The target is a polyketide synthase thioesterase domain-containing protein.

Target sequence: MNSTWFRRFTTGAGNGPRLVCFPHAGGSATAYVQLARTLPADFDVLSVQYPGRQDRYREAPFTDLAPLVEAVAEELADVLAAEPGRPYALFGHSMGALVAYETARLLARGELPGPQRLFLSGRGAPLPGAGGHDGLYEDDDVLAEVRRLGGTDQAMLDNPEVLEMVLPALRADYGALATYRWREGEPLTAAVTVLVGDCDPMVSVQEAQTWREHTSGEFALKVFSGGHFYLVDHVGQVAAAVTEGLLAGSASS

Starting nanobody, numbered sequentially along the chain: EVQLVESGGRLVRTGGSLRLSCAASGFTYPIDLMGWFRQAPGKEREVVAAILGYRGPAWHADFVKGRFTISRDNAKNTVYLQMNSLKPEDTAVYYCAAIFHLLSLKADKFEYWGQGTQVTVSS

This is the structural model for those sequences.
């Protein structure tokens, strides 16, 4: 196991499928501790630790999405090669959904098996000809967006020591999102399950449905009550959706 | 097994001092935020103080500023609440809590909770 890019929150001893989780902008691998704890014990749950946060705070964060995707895909390929027959899926929330999607695209160009399913949470698909999400270049714009999404309370953002600690990664992540441009290519063949909150200020249910055009495999949509971080309040239901999707490949019913 | 265990709650007189401890165990990864909440009879839990679990910036509610101080011992994964100048209004069950996902001060976002420790401030 490559120790710098992945964190395992389970024992890893089971023979179940693997789930690789991709955090949101400004987030850390620990964003998925509750999901990992709630999933079946035989699942192998890994979470990506991007440079610039927690125990990787001394590393410069990536400022462009393509090099980030390339780094994650390279490290993930090594993990997959160690157990080449083990089925796996990717789960990404917000920025993490985009990173997971692009990682799957990059892996499809190689010789290793692709994921059986992507779980794409809290955003719509990238669109040709339309910009990605709006460019958030100024610190005040980034902080306003973080505040609007509801994941970090204003009282924390008003603390200068907290801000100094978290802002560099946030600035880099939103900068990478602002410059991201979707490049045309083949749809994925992996199945896709999209998850979205019904009051998410970032994405409507209709926008979340646009992922259907990015896969030739099975497509499912799951809608939850709540905003951008609906998954915090519905961890059991999210775990059930993940379990359903990962076990569908082994059962014909 | 992930556990948060509070200790130190007891009866004290108005104006007195008390230190609560919260030992965290079973965590093999950094905690984003640890906090102290309190719940008086018939009231909702309210955040008292919070501290980032890996670096130590602290936040305190306005109603305890100057009187309560949150701190942590990184080596022991233990968080403290030093309570000075106690008032009868501080009587409550005090809970330690941790969150790994967000930097939220809202109780419903906290993922792990201790059992609570009773603090009673007599007039």
């Amino acid at each position: 196991m490559n120790s710098t890019w992945f964190r395992r929150f389970t024992t890893g001893a089971g023979n179940g499928p693997r789930l690789v989780c991709f955090p949101h902008a400004g987030g850390s691998a620990t964003a998925y501790v509750q999901l990992a704890r709630t999933l079946p014990a035989d699942f192998d749950v890994l979470s990506v630790q991007y440079p610039g946060r927690q125990d990787r705070y001394r590393e410069a964060p990536f400022t462009d999405l393509a090099p980030l995707v390339e780094a994650v895909a390279e490290e993930l390929a090594d993990v997959l090669a160690a157990e080449p027959g083990r089925p796996y899926a990717l789960f990404g929330h917000s920025m993490g959904a985009l990173v997971a999607y692009e990682t799957a695209r990059l892996l499809a160009r190689g010789e290793l098996p692709g994921p059986q399913r992507l779980f794409l949470s809290g955003r719509g698909a990238p669109l040709p000809g339309a910009g990605g999400h709006d460019g958030l270049y100024e610190d005040d714009d980034v902080l306003a967006e973080v505040r609007r999404l509801g994941g970090t309370d204003q009282a924390m953002l008003d603390n200068p020591e907290v801000l100094e600690m978290v802002l560099p990664a946030l600035r880099a992540d939103y900068g990478a999102l602002a410059t991201y441009r979707w490049r045309e290519g083949e749809p994925l063949t992996a199945a896709v399950t999209v998850l979205v909150g019904d009051c998410d200020p970032m994405v409507s249910v209709q926008e979340a449905q646009t992922w259907r055009e990015h896969t030739s495999g099975e497509f499912a949509l799951k809608v939850f009550s709540g905003g951008h971080f609906y998954l915090v309040d519905h961890v059991g239901q999210v775990a059930a959706a993940v379990t359903e999707g990962l076990l569908a490949g082994s059962a014909s019913s | 097994e992930v556990q948060l265990v509070e200790s130190g709650g007891r009866l004290v007189r108005t104006g007195g001092s008390l230190r609560l401890s919260c030992a965290a165990s079973g965590f093999t990864y950094p905690i984003d935020l640890m906090g102290w909440f309190r719940q008086a009879p018939g009231k909702e839990r309210e955040v008292v103080a919070a501290i980032l679990g890996y670096r130590g910036p602290a936040w305190h509610a306005d109603f305890v500023k100057g009187r309560f101080t949150i701190s942590r011992d990184n080596a022991k994964n233990t968080v403290y609440l030093q309570m000075n100048s106690l008032k009868p209004e501080d009587t409550a069950v005090y809970y330690c809590a941790a969150i790994f996902h967000l930097l939220s001060l809202k109780a419903d976002k906290f993922e792990y909770w201790g059992q609570g420790t009773q603090v009673t401030v007599s007039s």

All structures and binding outcomes here are computed, with no affinity measurements behind them.

## Step 1: positions 29 and 59

The starting nanobody, the first reference, receives Y to T at position 29 (CDR1) and W to Y at position 59 (CDR2). Y29 rests against target F9 and V33, and W59 against target A155. The pair is predicted to weaken binding and is dropped. No reliable pose emerges, leaving the cause unclear.

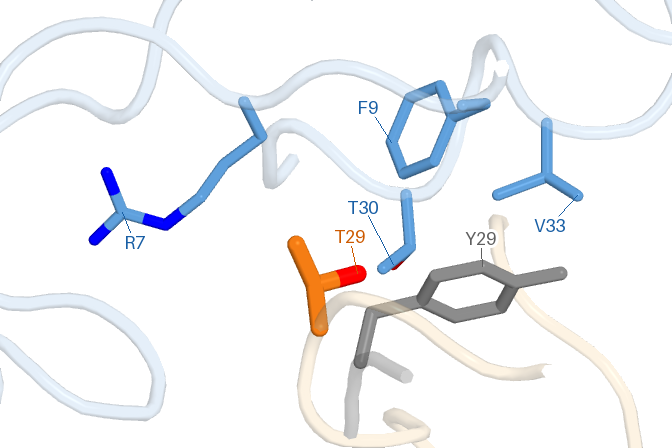
Y to T at position 29, with the old side chain gray, the new one orange, and target R7, F9, T30 and V33 blue. In every panel, a dashed line is a polar contact in that particular model; a bond that most other predictions lack is treated as absent in the text.

## Step 2: positions 55 and 104

The edits are R to S at position 55 (CDR2) and S to I at position 104 (CDR3). R55 contacts target Y57 and M165, while S104 grazes target G151 and D153. Predicted binding is about the same, so the reference stays. S55 keeps only M165, I104 sits more snugly against G151 and D153, and binder Y29 gains a hydrogen bond to target R37. Gains and losses may cancel.

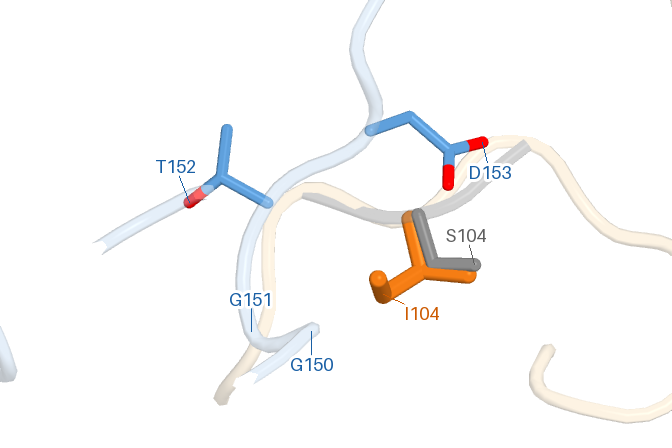
S to I at position 104, beside target G151, T152 and D153.

## Step 3: positions 29 and 52

Y to M at position 29 accompanies L to I at position 52 (CDR2). Y29 touches target F9 and V33, and L52 touches target M165. The modelled interface deteriorates, and neither edit is kept. The pose is too uncertain to show why.

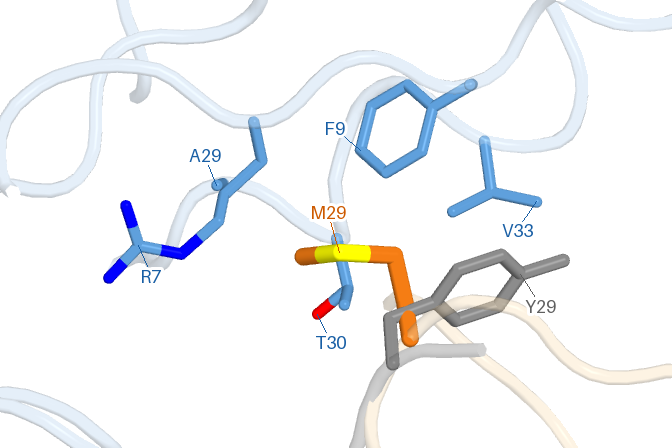
Y to M at position 29, near target R7, F9 and V33.

## Step 4: positions 55 and 103

This step combines R to I at position 55, beside target Y57 and M165, with L to Y at position 103 (CDR3). L103 contacts target T152 and M156 and forms backbone hydrogen bonds with G151 and D153. Predicted binding holds level, and the reference stands.

I55 retains only Y57. Y103 additionally reaches target V166 but loses the G151 bond. Binder L52 gains target M156, while binder L102 loses target F229, suggesting an even trade.

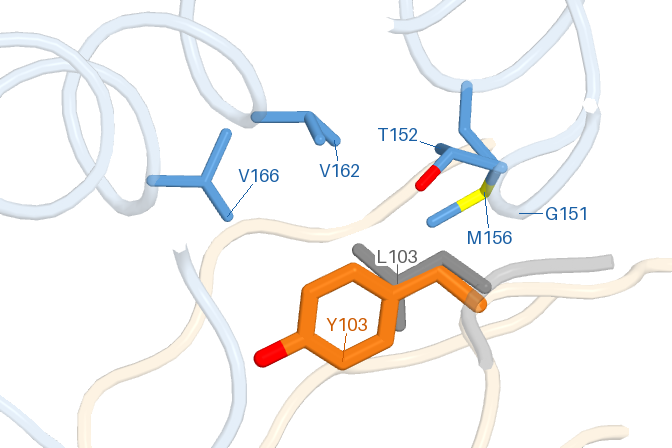
L to Y at position 103, among target T152, M156 and V166.

## Step 5: position 100

F to L at position 100 (CDR3) replaces a residue that lies against target T30 and V33, its backbone hydrogen-bonded to T30. The modelled interface is about as good, and F100 stays. L100 keeps V33 and the bond, loses the T30 packing and adds a backbone bond to target Q54, while binder H101 loses target V232. A ring seems dispensable here.

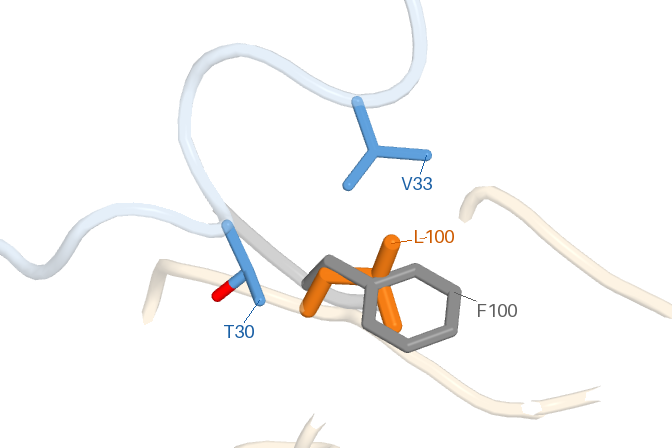
F to L at position 100, with target T30 and V33.

## Step 6: position 101

The edit is H to G at position 101 (CDR3). H101 touches target A31 and V232 and hydrogen-bonds to the A31 backbone. The change is predicted to strengthen binding greatly, giving a new reference.

G101 only brushes target H24, T30 and A31. Binder L52 gains target M156, but binder F100 and L105 lose their backbone bonds to target T30 and D153. These contacts do not explain the gain; glycine may relieve crowding or allow a more favorable loop shape.

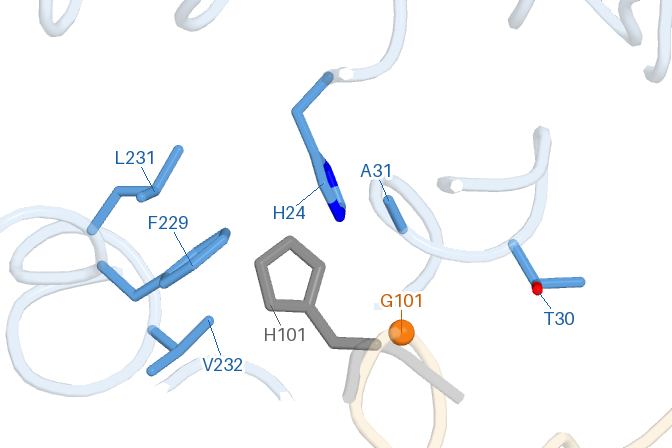
H to G at position 101, near target H24, T30, A31 and V232.

## Step 7: positions 100 and 111

CDR3 receives F to Y at position 100 and E to D at position 111. F100 contacts target T30 and V33, and E111 contacts target Q34. The modelled interface improves, and both edits enter the reference. Each new residue keeps the same partners, while binder Y29 gains a hydrogen bond to the target R8 backbone. A subtle repositioning may help, but neither edit can be credited alone.

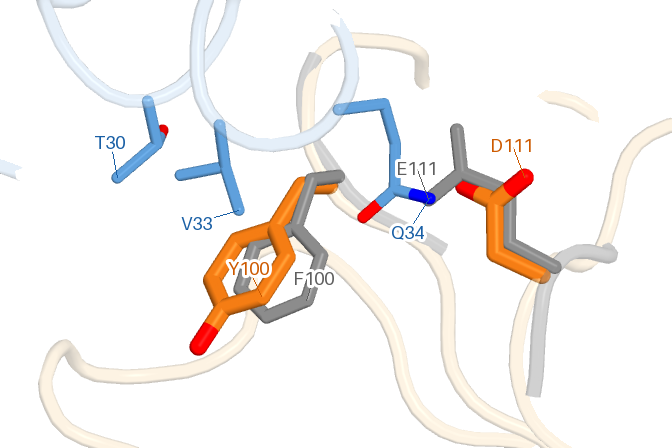
F to Y at position 100 and E to D at position 111, with target T30, V33 and Q34.

## Step 8: positions 57 and 105

P to L at position 57 (CDR2) comes with L to P at position 105 (CDR3). P57 lies against target E161, V162 and M165, and L105 against target D153 and M156. Together they are predicted to weaken binding sharply, and both are discarded. No dependable pose results. Proline restricts the backbone and cannot donate a hydrogen bond, so it may disrupt CDR3, though its effect is not isolated.

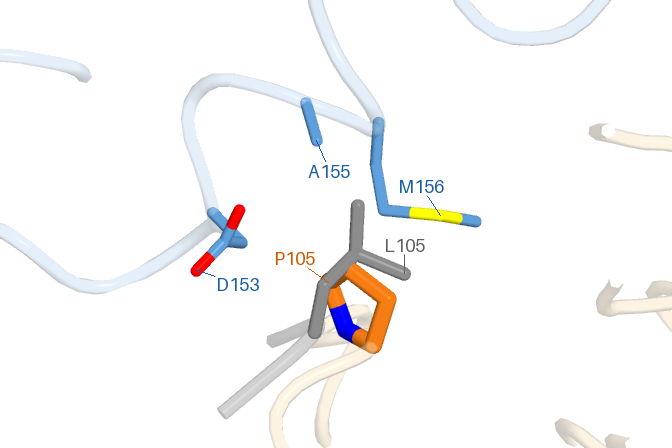
L to P at position 105, beside target D153, A155 and M156.

## Step 9: position 54

Y to G at position 54 (CDR2) removes a ring touching target Q54 and D55. Predicted binding hardly changes, and the reference keeps its tyrosine. G54 makes no lasting contact, and binder P57 loses target M165, suggesting these contacts contribute little overall.

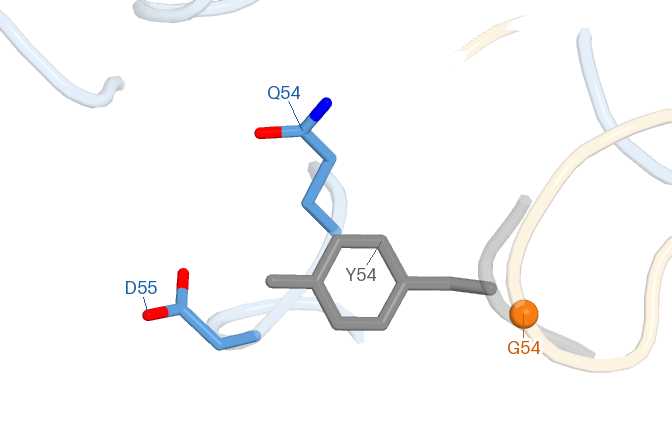
Y to G at position 54, with target Q54 and D55.

## Step 10: positions 29 and 102

The edits are Y to W at position 29 and L to Q at position 102 (CDR3). Y29 now contacts target R7 and F9 and bonds to the R8 backbone; L102 meets target G151, F229 and V232. The modelled interface is comparable, so neither is adopted. W29 lies along R7, R8 and F9, Q102 retains only V232, and binder L105 regains its bond to target D153. That bond and the larger ring may offset the lost packing.

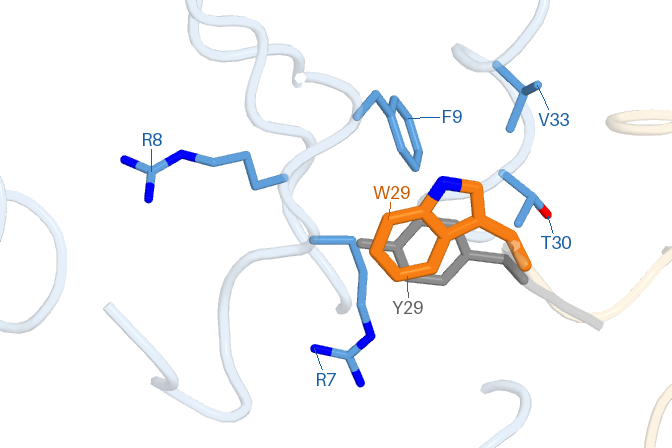
Y to W at position 29, near target R7, R8 and F9.

## Step 11: positions 55 and 100

R to G at position 55 is paired with Y to E at position 100. R55 touches target Y57 and M165, and Y100 touches target T30 and V33. The modelled interface deteriorates severely, and the reference is retained.

G55 has no stable partner. E100 loses T30, keeps V33 and forms a salt bridge with target R37, while binder L105 regains its bond to target D153. Placing a charge against nonpolar V33 may be costly, as may loosening CDR2 with glycine.

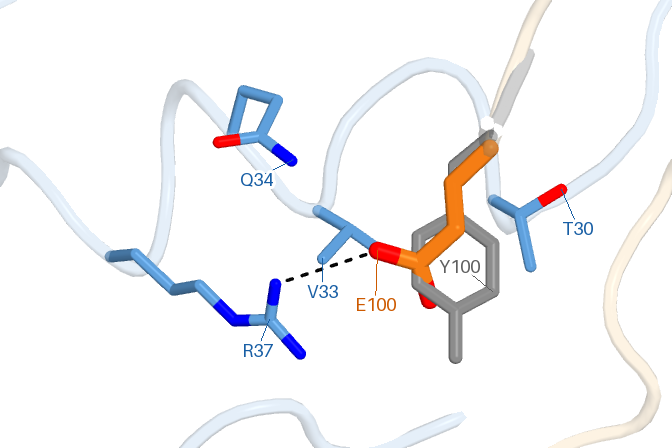
Y to E at position 100, with target T30, V33 and R37.

## Step 12: positions 29 and 57

This step makes Y to D at position 29 and P to I at position 57. Y29 engages target R7, R8 and F9, and P57 engages target E161, V162 and M165. Predicted binding stays similar, and neither edit carries forward. D29 touches only F9, while I57 preserves all of proline's partners. Neither the tyrosine nor the proline appears essential.

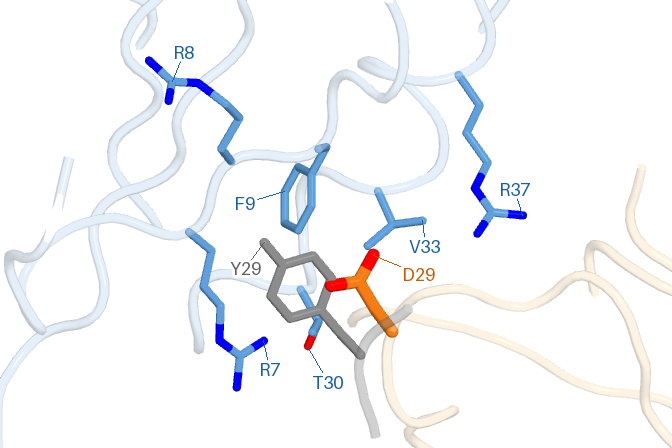
Y to D at position 29, near target R7, R8 and F9.

## Step 13: positions 29 and 56

Y to E at position 29 joins G to N at position 56 (CDR2). Y29 contacts target R7, R8 and F9, while G56 skims target M165. The pair is predicted to strengthen binding and enters the reference.

E29 forms a salt bridge with target R7 and touches F9 and V33; N56 has no persistent contact. Binder L105 recovers its bond to target D153, and binder L52 loses target M156. Glutamate may reach R7 where the shorter aspartate does not, although N56 could contribute indirectly.

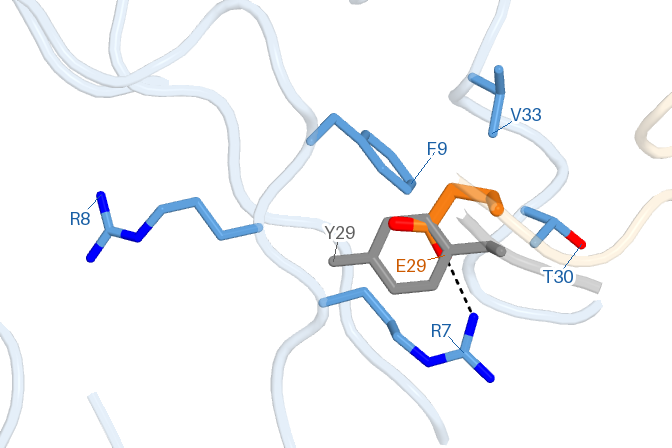
Y to E at position 29, beside target R7, F9 and V33.

## Step 14: position 105

L to A at position 105 shortens a residue that rests on target D153 and M156, its backbone bonded to D153. Predicted binding weakens greatly, and L105 stays. The variant has no trustworthy pose. Alanine can still donate a backbone hydrogen bond, so losing leucine's nonpolar bulk is the likelier cause, which also fits the proline variant.

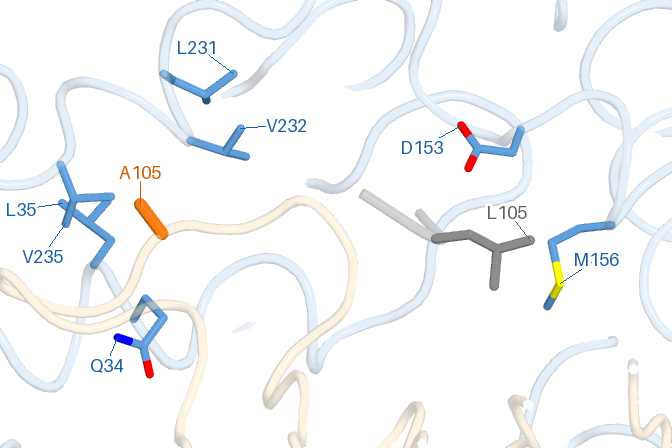
L to A at position 105, laid onto the reference pose, with target residues including D153 and M156.

## What the predictions favor

The best design comes from step 13 and is predicted to bind far more strongly than the start. It carries E29, N56, Y100, G101 and D111.

Final sequence: EVQLVESGGRLVRTGGSLRLSCAASGFTEPIDLMGWFRQAPGKEREVVAAILGYRNPAWHADFVKGRFTISRDNAKNTVYLQMNSLKPEDTAVYYCAAIYGLLSLKADKFDYWGQGTQVTVSS

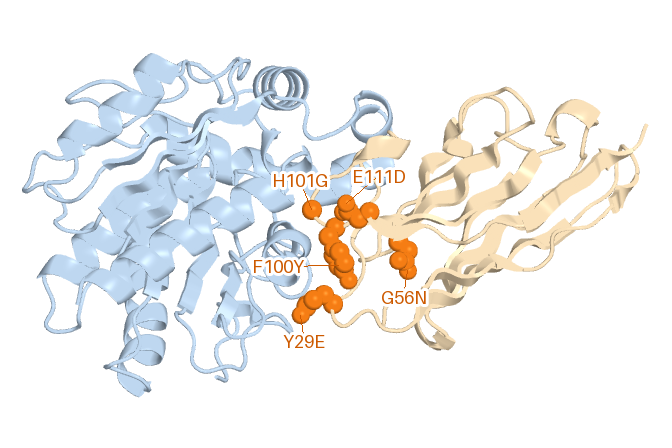
The final complex, with the target pale blue, the binder pale orange and side chains differing from the start as orange spheres.

The predictions most clearly favor glycine over histidine at binder position 101, and leucine at 105 against target D153 and M156. They also favor an uncharged, largely hydrophobic residue at 100 beside target V33, and glutamate at 29 facing target R7, though paired edits make both less certain.

Binder L102 and L103 supply further modelled packing, K106 and K109 form salt bridges with target D153 and D233, and CDR2 covers the target helix around M165. Binder positions 54, 55 and 57 tolerate some substitutions. The predictions argue against alanine or proline at 105, and against combining glutamate at 100 with glycine at 55.